The starting design is a 69-residue minibinder with two helices, set against the RlpA-like protein double-psi beta-barrel domain-containing protein from Ceratobasidiaceae. Structures and binding outcomes here all come from computation rather than experiment.

Target sequence: MKGFFAVATAAVAVLSSVGSSSARSSHEKRVKHTGQMTWYHPPQENDGCGYKVPDGAPAVHVSSKYWRNGENCGQWVNLKANGKQSYGIVTGECKTCPSDGIDTAPLLFNDFGPQDDGLYQCEWNFMKKGWAPADIPECD

Starting binder: MSEEEEKERKKEEIEEEQLEFLTSILQYFRRKLKERPDMGPEKVEEIKKMMESVIKELPELLEKIMEEQ

The two are predicted to dock like this:
């Protein structure tokens, strides 16, 4: 009689929490907004964030819902409209925009179509803070 | 903290934020030029002119920032 037969080793059926929820923090899973994309005439003076914005910069103004006293200044957004995609950077507030609307500098709007179209339906999301255009994955 | 010191700190913050902003704009334009097979020559020239405008502002801004180091 071998003395080891009475030892019932507890089954190691410990559930390893595989795929414990990592924060849904990839930009692919960020909250998406759907609203009207419009365009504005760039001011001659510093913009709402205090930047001197160069002509043709891909600037956006966010609605008062997202302005939060400039909390999103310098943050990039992903924009999809009219079957096209581009990026913009927050430089100011659009006080007249609907809550999920977004207002773009004219040359950014032109990535999606002619300014005479006036507006497009747009799906957009903030990129994470600190994201920059150099972080865009290159695909060949 | 004196009034002069507060004014100088605020100036330094503005200059640094402006530099970060302009750097991001240059990265954006550089990425768009990389995709140039999909753009006409008029659009490419327009982007180059916009980058030149940004680049002209950088030396003075960098000089101010480096003097404050």

Helix 1 makes most of the contacts. Its Phe21 rests among target Tyr51, Val53, Pro54, Ile89 and Thr91, while its Leu22, Ile25 and Tyr28 cover a surface that includes target Pro54, Pro58 and Trp76. Helix 2 lies against target Pro54, Gly56 and Leu107. Binder Lys32 and Lys43 form salt bridges with target Asp111. This design is the current lead until a variant surpasses it.

## Variant 1: positions 17 and 32

With Glu17 to Phe and Lys32 to Thr, predicted affinity is lower than the current lead's. Phe17 only grazes target Tyr51, as Glu did, while Thr32 loses the salt bridge to target Asp111. The binder also shifts, and its Gln18 and Glu57 let go of target Lys52. The lost polar contacts plausibly explain the decline.

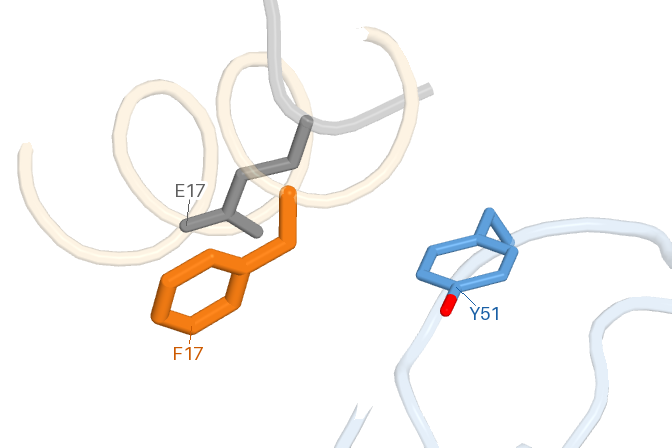
Glu17 to Phe beside target Tyr51, with the old side chain gray, the new one orange and target residues blue. Dashes in these pictures mark polar contacts in a single prediction; the description keeps to bonds found in a majority of the models.

## Variant 2: positions 29 and 46

The edits are Phe29 to Leu and Glu46 to Trp, and modelled binding holds. Leu29 gives up only faint contacts. The larger Trp46 keeps target Leu107 and reaches Gly56, but small gains and losses across the interface seem to cancel. The current lead stays.

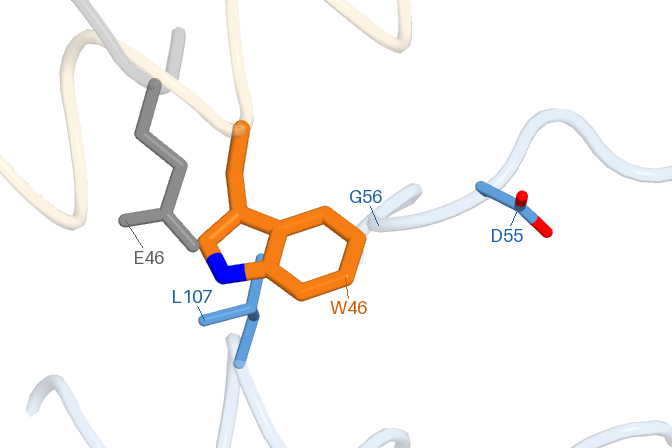
Glu46 to Trp near target Asp55, Gly56 and Leu107.

## Variant 3: positions 24 and 55

After Ser24 to Glu and Ile55 to Gln, computed affinity is higher. Ser24 simply rested on target Trp76. The longer Glu adds a hydrogen bond, presumably to the indole NH, and reaches target Ala132. Position 55 makes no lasting contact either way, so Glu24 is the likelier contributor, though it is not tested alone. Both edits enter the current lead.

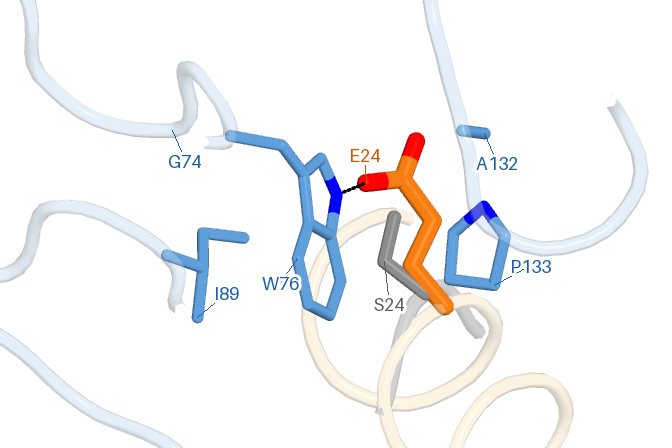
Ser24 to Glu near target Trp76, Ile89 and Ala132.

## Variant 4: positions 21, 29 and 46

The variant with Phe21 to Pro, Phe29 to Leu and Glu46 to Gln has far lower predicted affinity, and it cannot be placed reliably on the target. Proline removes a well-packed ring and lacks the backbone NH a helix needs. That makes it the main suspect, although three edits arrive together.

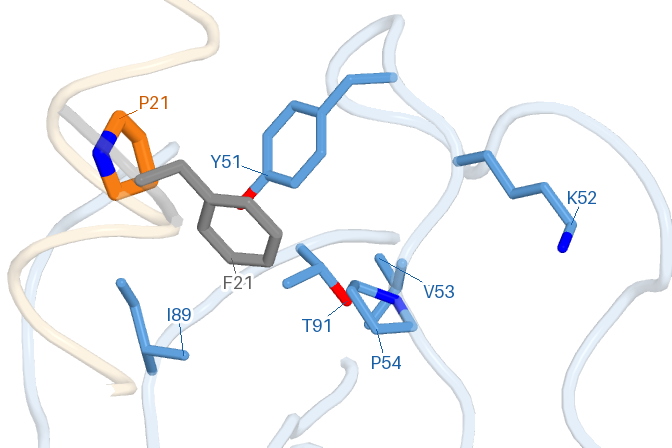
Phe21 to Pro among target Tyr51, Val53, Pro54, Ile89 and Thr91.

## Variant 5: positions 22, 24 and 28

For Leu22 to Phe, Glu24 to Asp and Tyr28 to Glu, modelled binding worsens sharply. Phe22 still meets target Pro54, but the shorter Asp24 loses the hydrogen bond to target Trp76, and Glu28 loses target Pro58. Trading a ring for a carboxylate probably suits this largely nonpolar patch poorly.

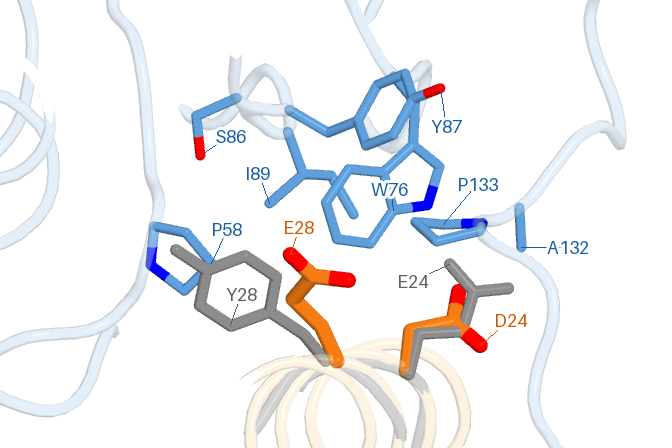
Tyr28 to Glu and Glu24 to Asp near target Pro58, Trp76 and Pro133.

## Variant 6: positions 24, 31 and 32

After Glu24 to Ala, Arg31 to His and Lys32 to Tyr, expected affinity is about the same. Ala24 hardly reaches target Trp76, and His31 moves from target Ile136 to Pro133. Tyr32 hydrogen-bonds to target Asp111, while binder Arg36 gains a salt bridge there. The Trp76 hydrogen bond thus appears dispensable, perhaps because the new contacts compensate. The current lead stands.

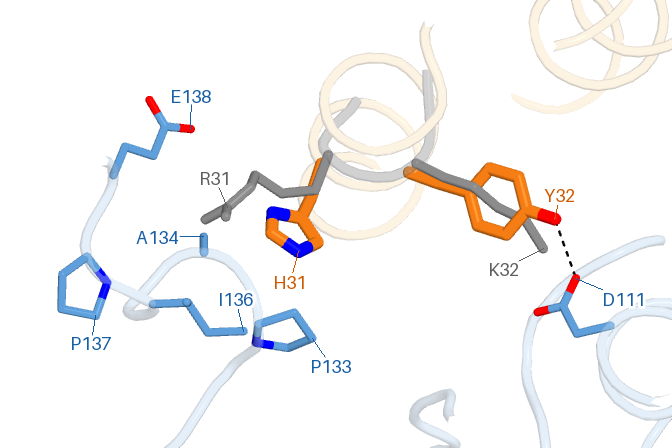
Arg31 to His and Lys32 to Tyr near target Asp111, Pro133 and Ile136.

## Variant 7: positions 22 and 24

With Leu22 to Asp and Glu24 to Ser, predicted affinity falls far below the current lead's. The binder adopts a different orientation: Asp22 leaves target Pro54, and position 24 moves from target Trp76 to Tyr87. Since the starting design also has Ser24, suspicion falls on the charge replacing a hydrophobic contact at 22.

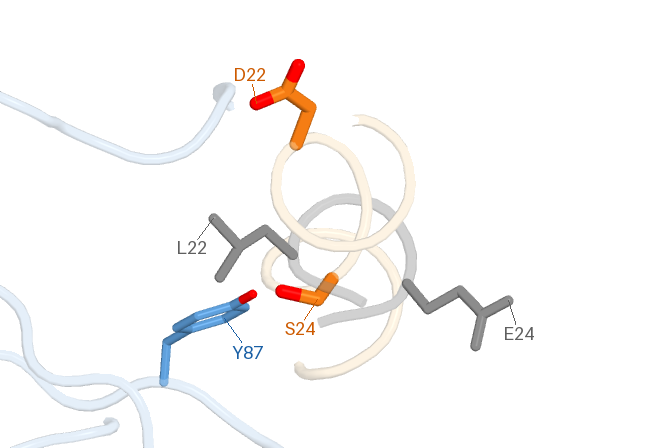
Glu24 to Ser and Leu22 to Asp with target Tyr87, the old binder overlaid on the new pose.

## Variant 8: position 31

The single edit is Arg31 to Met, and computed binding improves. Arg lay against target Ile136 and hydrogen-bonded to its backbone. Met settles instead on target Tyr87 and Pro133, whose rings probably suit its flexible, nonpolar side chain. Met31 joins the current lead.

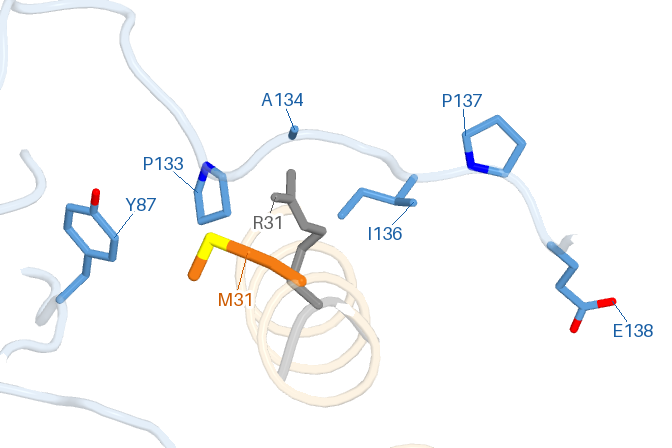
Arg31 to Met near target Tyr87, Pro133 and Ile136.

## Variant 9: positions 36 and 43

After Arg36 to Gly and Lys43 to Met, predicted affinity is essentially unchanged. In the current lead, the loop residue Arg36 only brushes target Gln85, and Lys43 only brushes target Asp111. Neither replacement holds a contact, but there seems little to lose. Neither edit is kept.

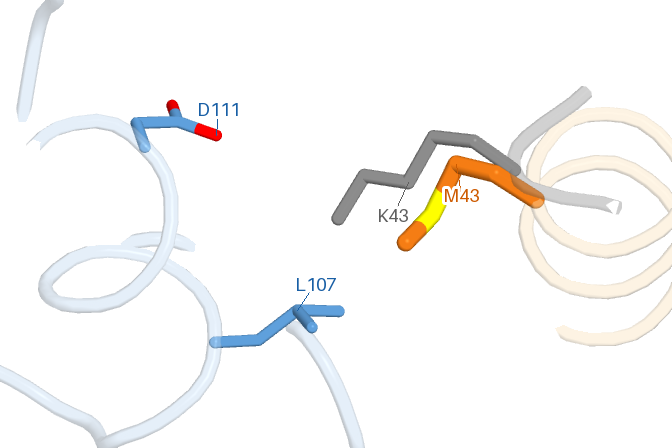
Lys43 to Met near target Leu107 and Asp111.

## Variant 10: positions 25 and 31

The variant carrying Ile25 to Phe and Met31 to Leu has much lower modelled affinity, with no dependable placement on the target. Ile25 had fitted against target Ala57 and Pro58, where a ring may be too bulky. Branched Leu might also fit target Tyr87 and Pro133 less well than Met. The two effects cannot be separated.

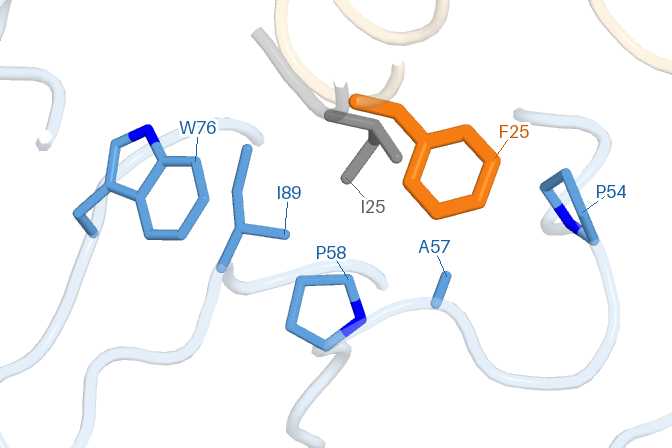
Ile25 to Phe near target Ala57, Pro58 and Trp76.

## Variant 11: positions 22, 25 and 48

For Leu22 to Asp, Ile25 to Val and Lys48 to Glu, predicted binding worsens greatly. Asp22 again abandons target Pro54, the smaller Val25 loses target Ala57, and position 48 stays out of contact. As the binder shifts, its Phe21 and Met31 also lose some packing. Asp22 is the edit shared with variant 7, strengthening the case against it.

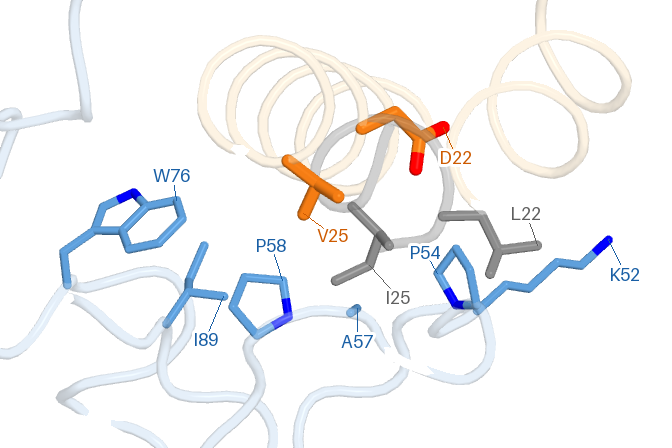
Ile25 to Val and Leu22 to Asp near target Pro54, Ala57 and Pro58.

## Variant 12: position 21

After Phe21 to Asn, computed affinity is about the same. Asn gives up much of the ring's packing but keeps target Ile89 and hydrogen-bonds to target Tyr51. Binder Ile14 and Gln18 also move onto Tyr51, which may compensate. A heavily packed residue can therefore be replaceable, though the current lead retains Phe.

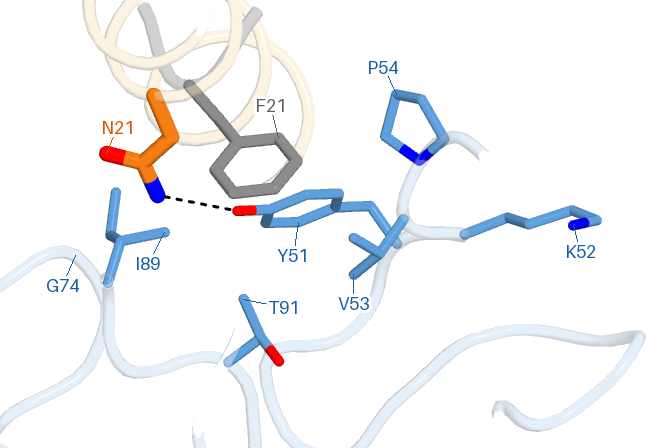
Phe21 to Asn among target Tyr51, Pro54 and Ile89.

## Variant 13: positions 21, 22 and 30

With Phe21 to Val, Leu22 to Val and Arg30 to Lys, expected affinity is far below the current lead's. Val21 keeps only target Tyr51 and Ile89, Val22 scarcely reaches target Pro54, and Lys30 loses a salt bridge to target Asp135. The binder shifts. Shrinking both neighbors probably leaves Pro54 poorly covered, and Val cannot offer Asn's hydrogen bond.

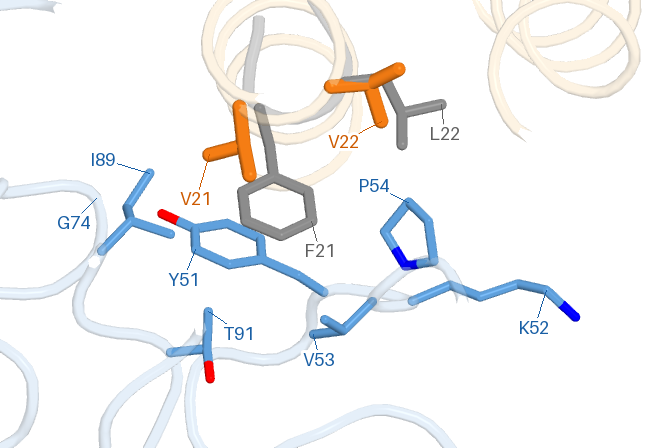
Phe21 to Val and Leu22 to Val near target Tyr51, Pro54 and Ile89.

## Variant 14: positions 17 and 30

The edits are Glu17 to Lys and Arg30 to Lys, and modelled binding holds, leaving the current lead in place. Position 17 still just skims target Tyr51. The salt bridge to target Asp135 disappears without evident cost, which points to the valines as the trouble in variant 13.

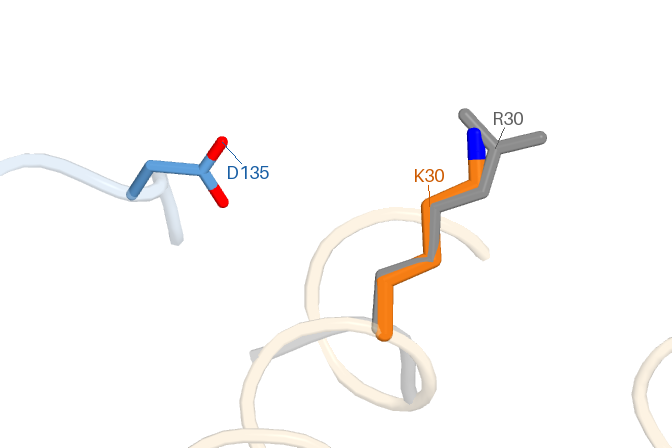
Arg30 to Lys beside target Asp135.

## Variant 15: positions 17 and 28

After Glu17 to Lys and Tyr28 to His, predicted affinity stays about level. Lys17 remains marginal. His28 preserves the packing on target Pro58, Trp76 and Pro133 and adds Tyr87, suggesting that another flat ring can serve here. The current lead keeps Tyr.

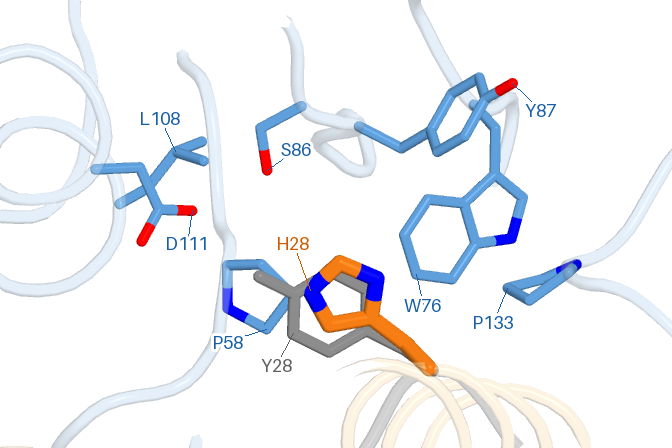
Tyr28 to His among target Pro58, Trp76, Tyr87 and Pro133.

## Variant 16: positions 18, 36 and 50

With Gln18 to Phe, Arg36 to Glu and Met50 to Thr, computed affinity is higher than the current lead's. Position 18 trades a hydrogen bond to the target Lys52 backbone for ring packing on target Tyr51. Thr50 keeps target Gly56 but loses Asp55 and Leu107, and Glu36 sits near the like charge of target Asp111. Elsewhere, binder Ile14 reaches target Gly50, and binder Tyr28 gains target Tyr87 and a hydrogen bond to Ser86. These gains may outweigh the costs, but no edit can be credited alone. All three are carried forward.

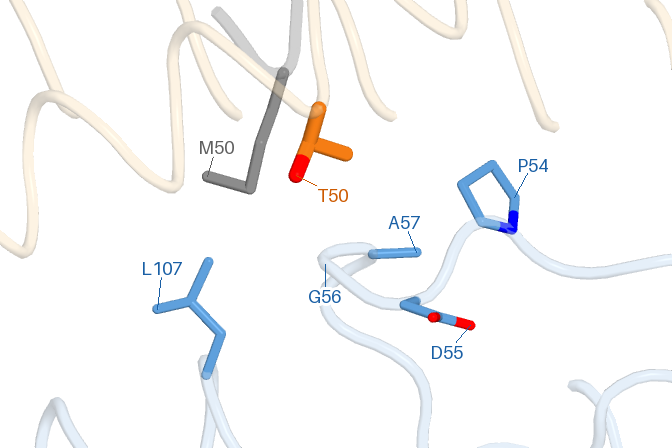
Met50 to Thr near target Asp55, Gly56 and Leu107.

## Variant 17: positions 18 and 30

For Phe18 to Gln and Arg30 to Ile, predicted binding worsens. Gln18 regains the target Lys52 backbone but leaves Tyr51, and binder Ile14 loses target Gly50. Position 30 barely meets target Asp135 before or after, so the result supports a role for Phe18 without isolating it.

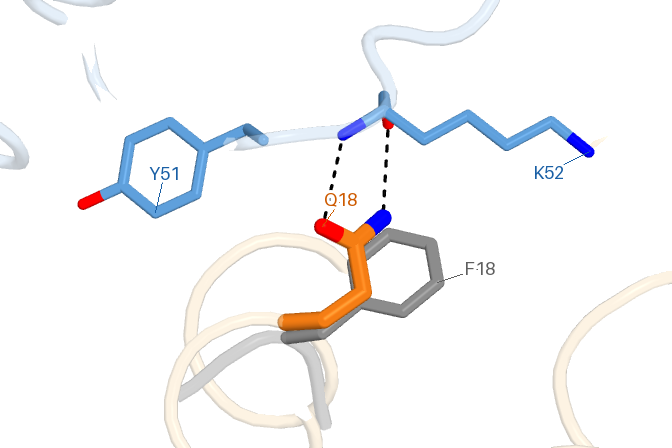
Phe18 to Gln near target Tyr51 and Lys52, the old binder overlaid on the new pose.

## The resulting design

Variant 16 is the overall best, with a confidently modelled interface and far better predicted binding than the start. It carries Phe18, Glu24, Met31, Glu36, Thr50 and Gln55.

Its sequence: MSEEEEKERKKEEIEEEFLEFLTEILQYFRMKLKEEPDMGPEKVEEIKKTMESVQKELPELLEKIMEEQ

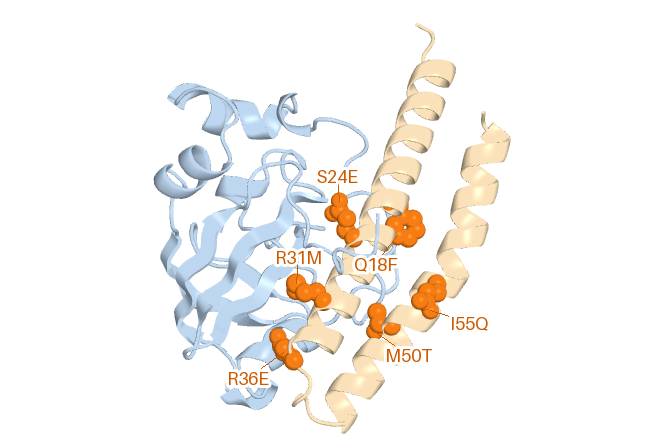
The final complex, with the target pale blue, the binder pale orange and side chains that differ from the start as orange spheres.

## What this target wants

The predictions favor a largely nonpolar face on helix 1. They favor Phe18 against target Tyr51, Leu22 on target Pro54, a medium-sized Ile25 on target Pro58, and Met31 on target Tyr87 and Pro133, the only gain traced to a single edit. Position 21 accepts either a packing Phe or a hydrogen-bonding Asn, and position 28 a Tyr or His ring beside target Trp76.

Among polar contacts, they favor Glu24 toward target Trp76, though it is not indispensable, and a partner for target Asp111, such as Lys or Tyr at 32. Binder positions 17, 30 and 36 appear more forgiving.

The predictions argue against Asp at 22, proline within helix 1, and shrinking 21 and 22 together. Phe at 25 and Glu at 28 are also suspect. Each of these warnings comes from variants with several edits and remains an inference.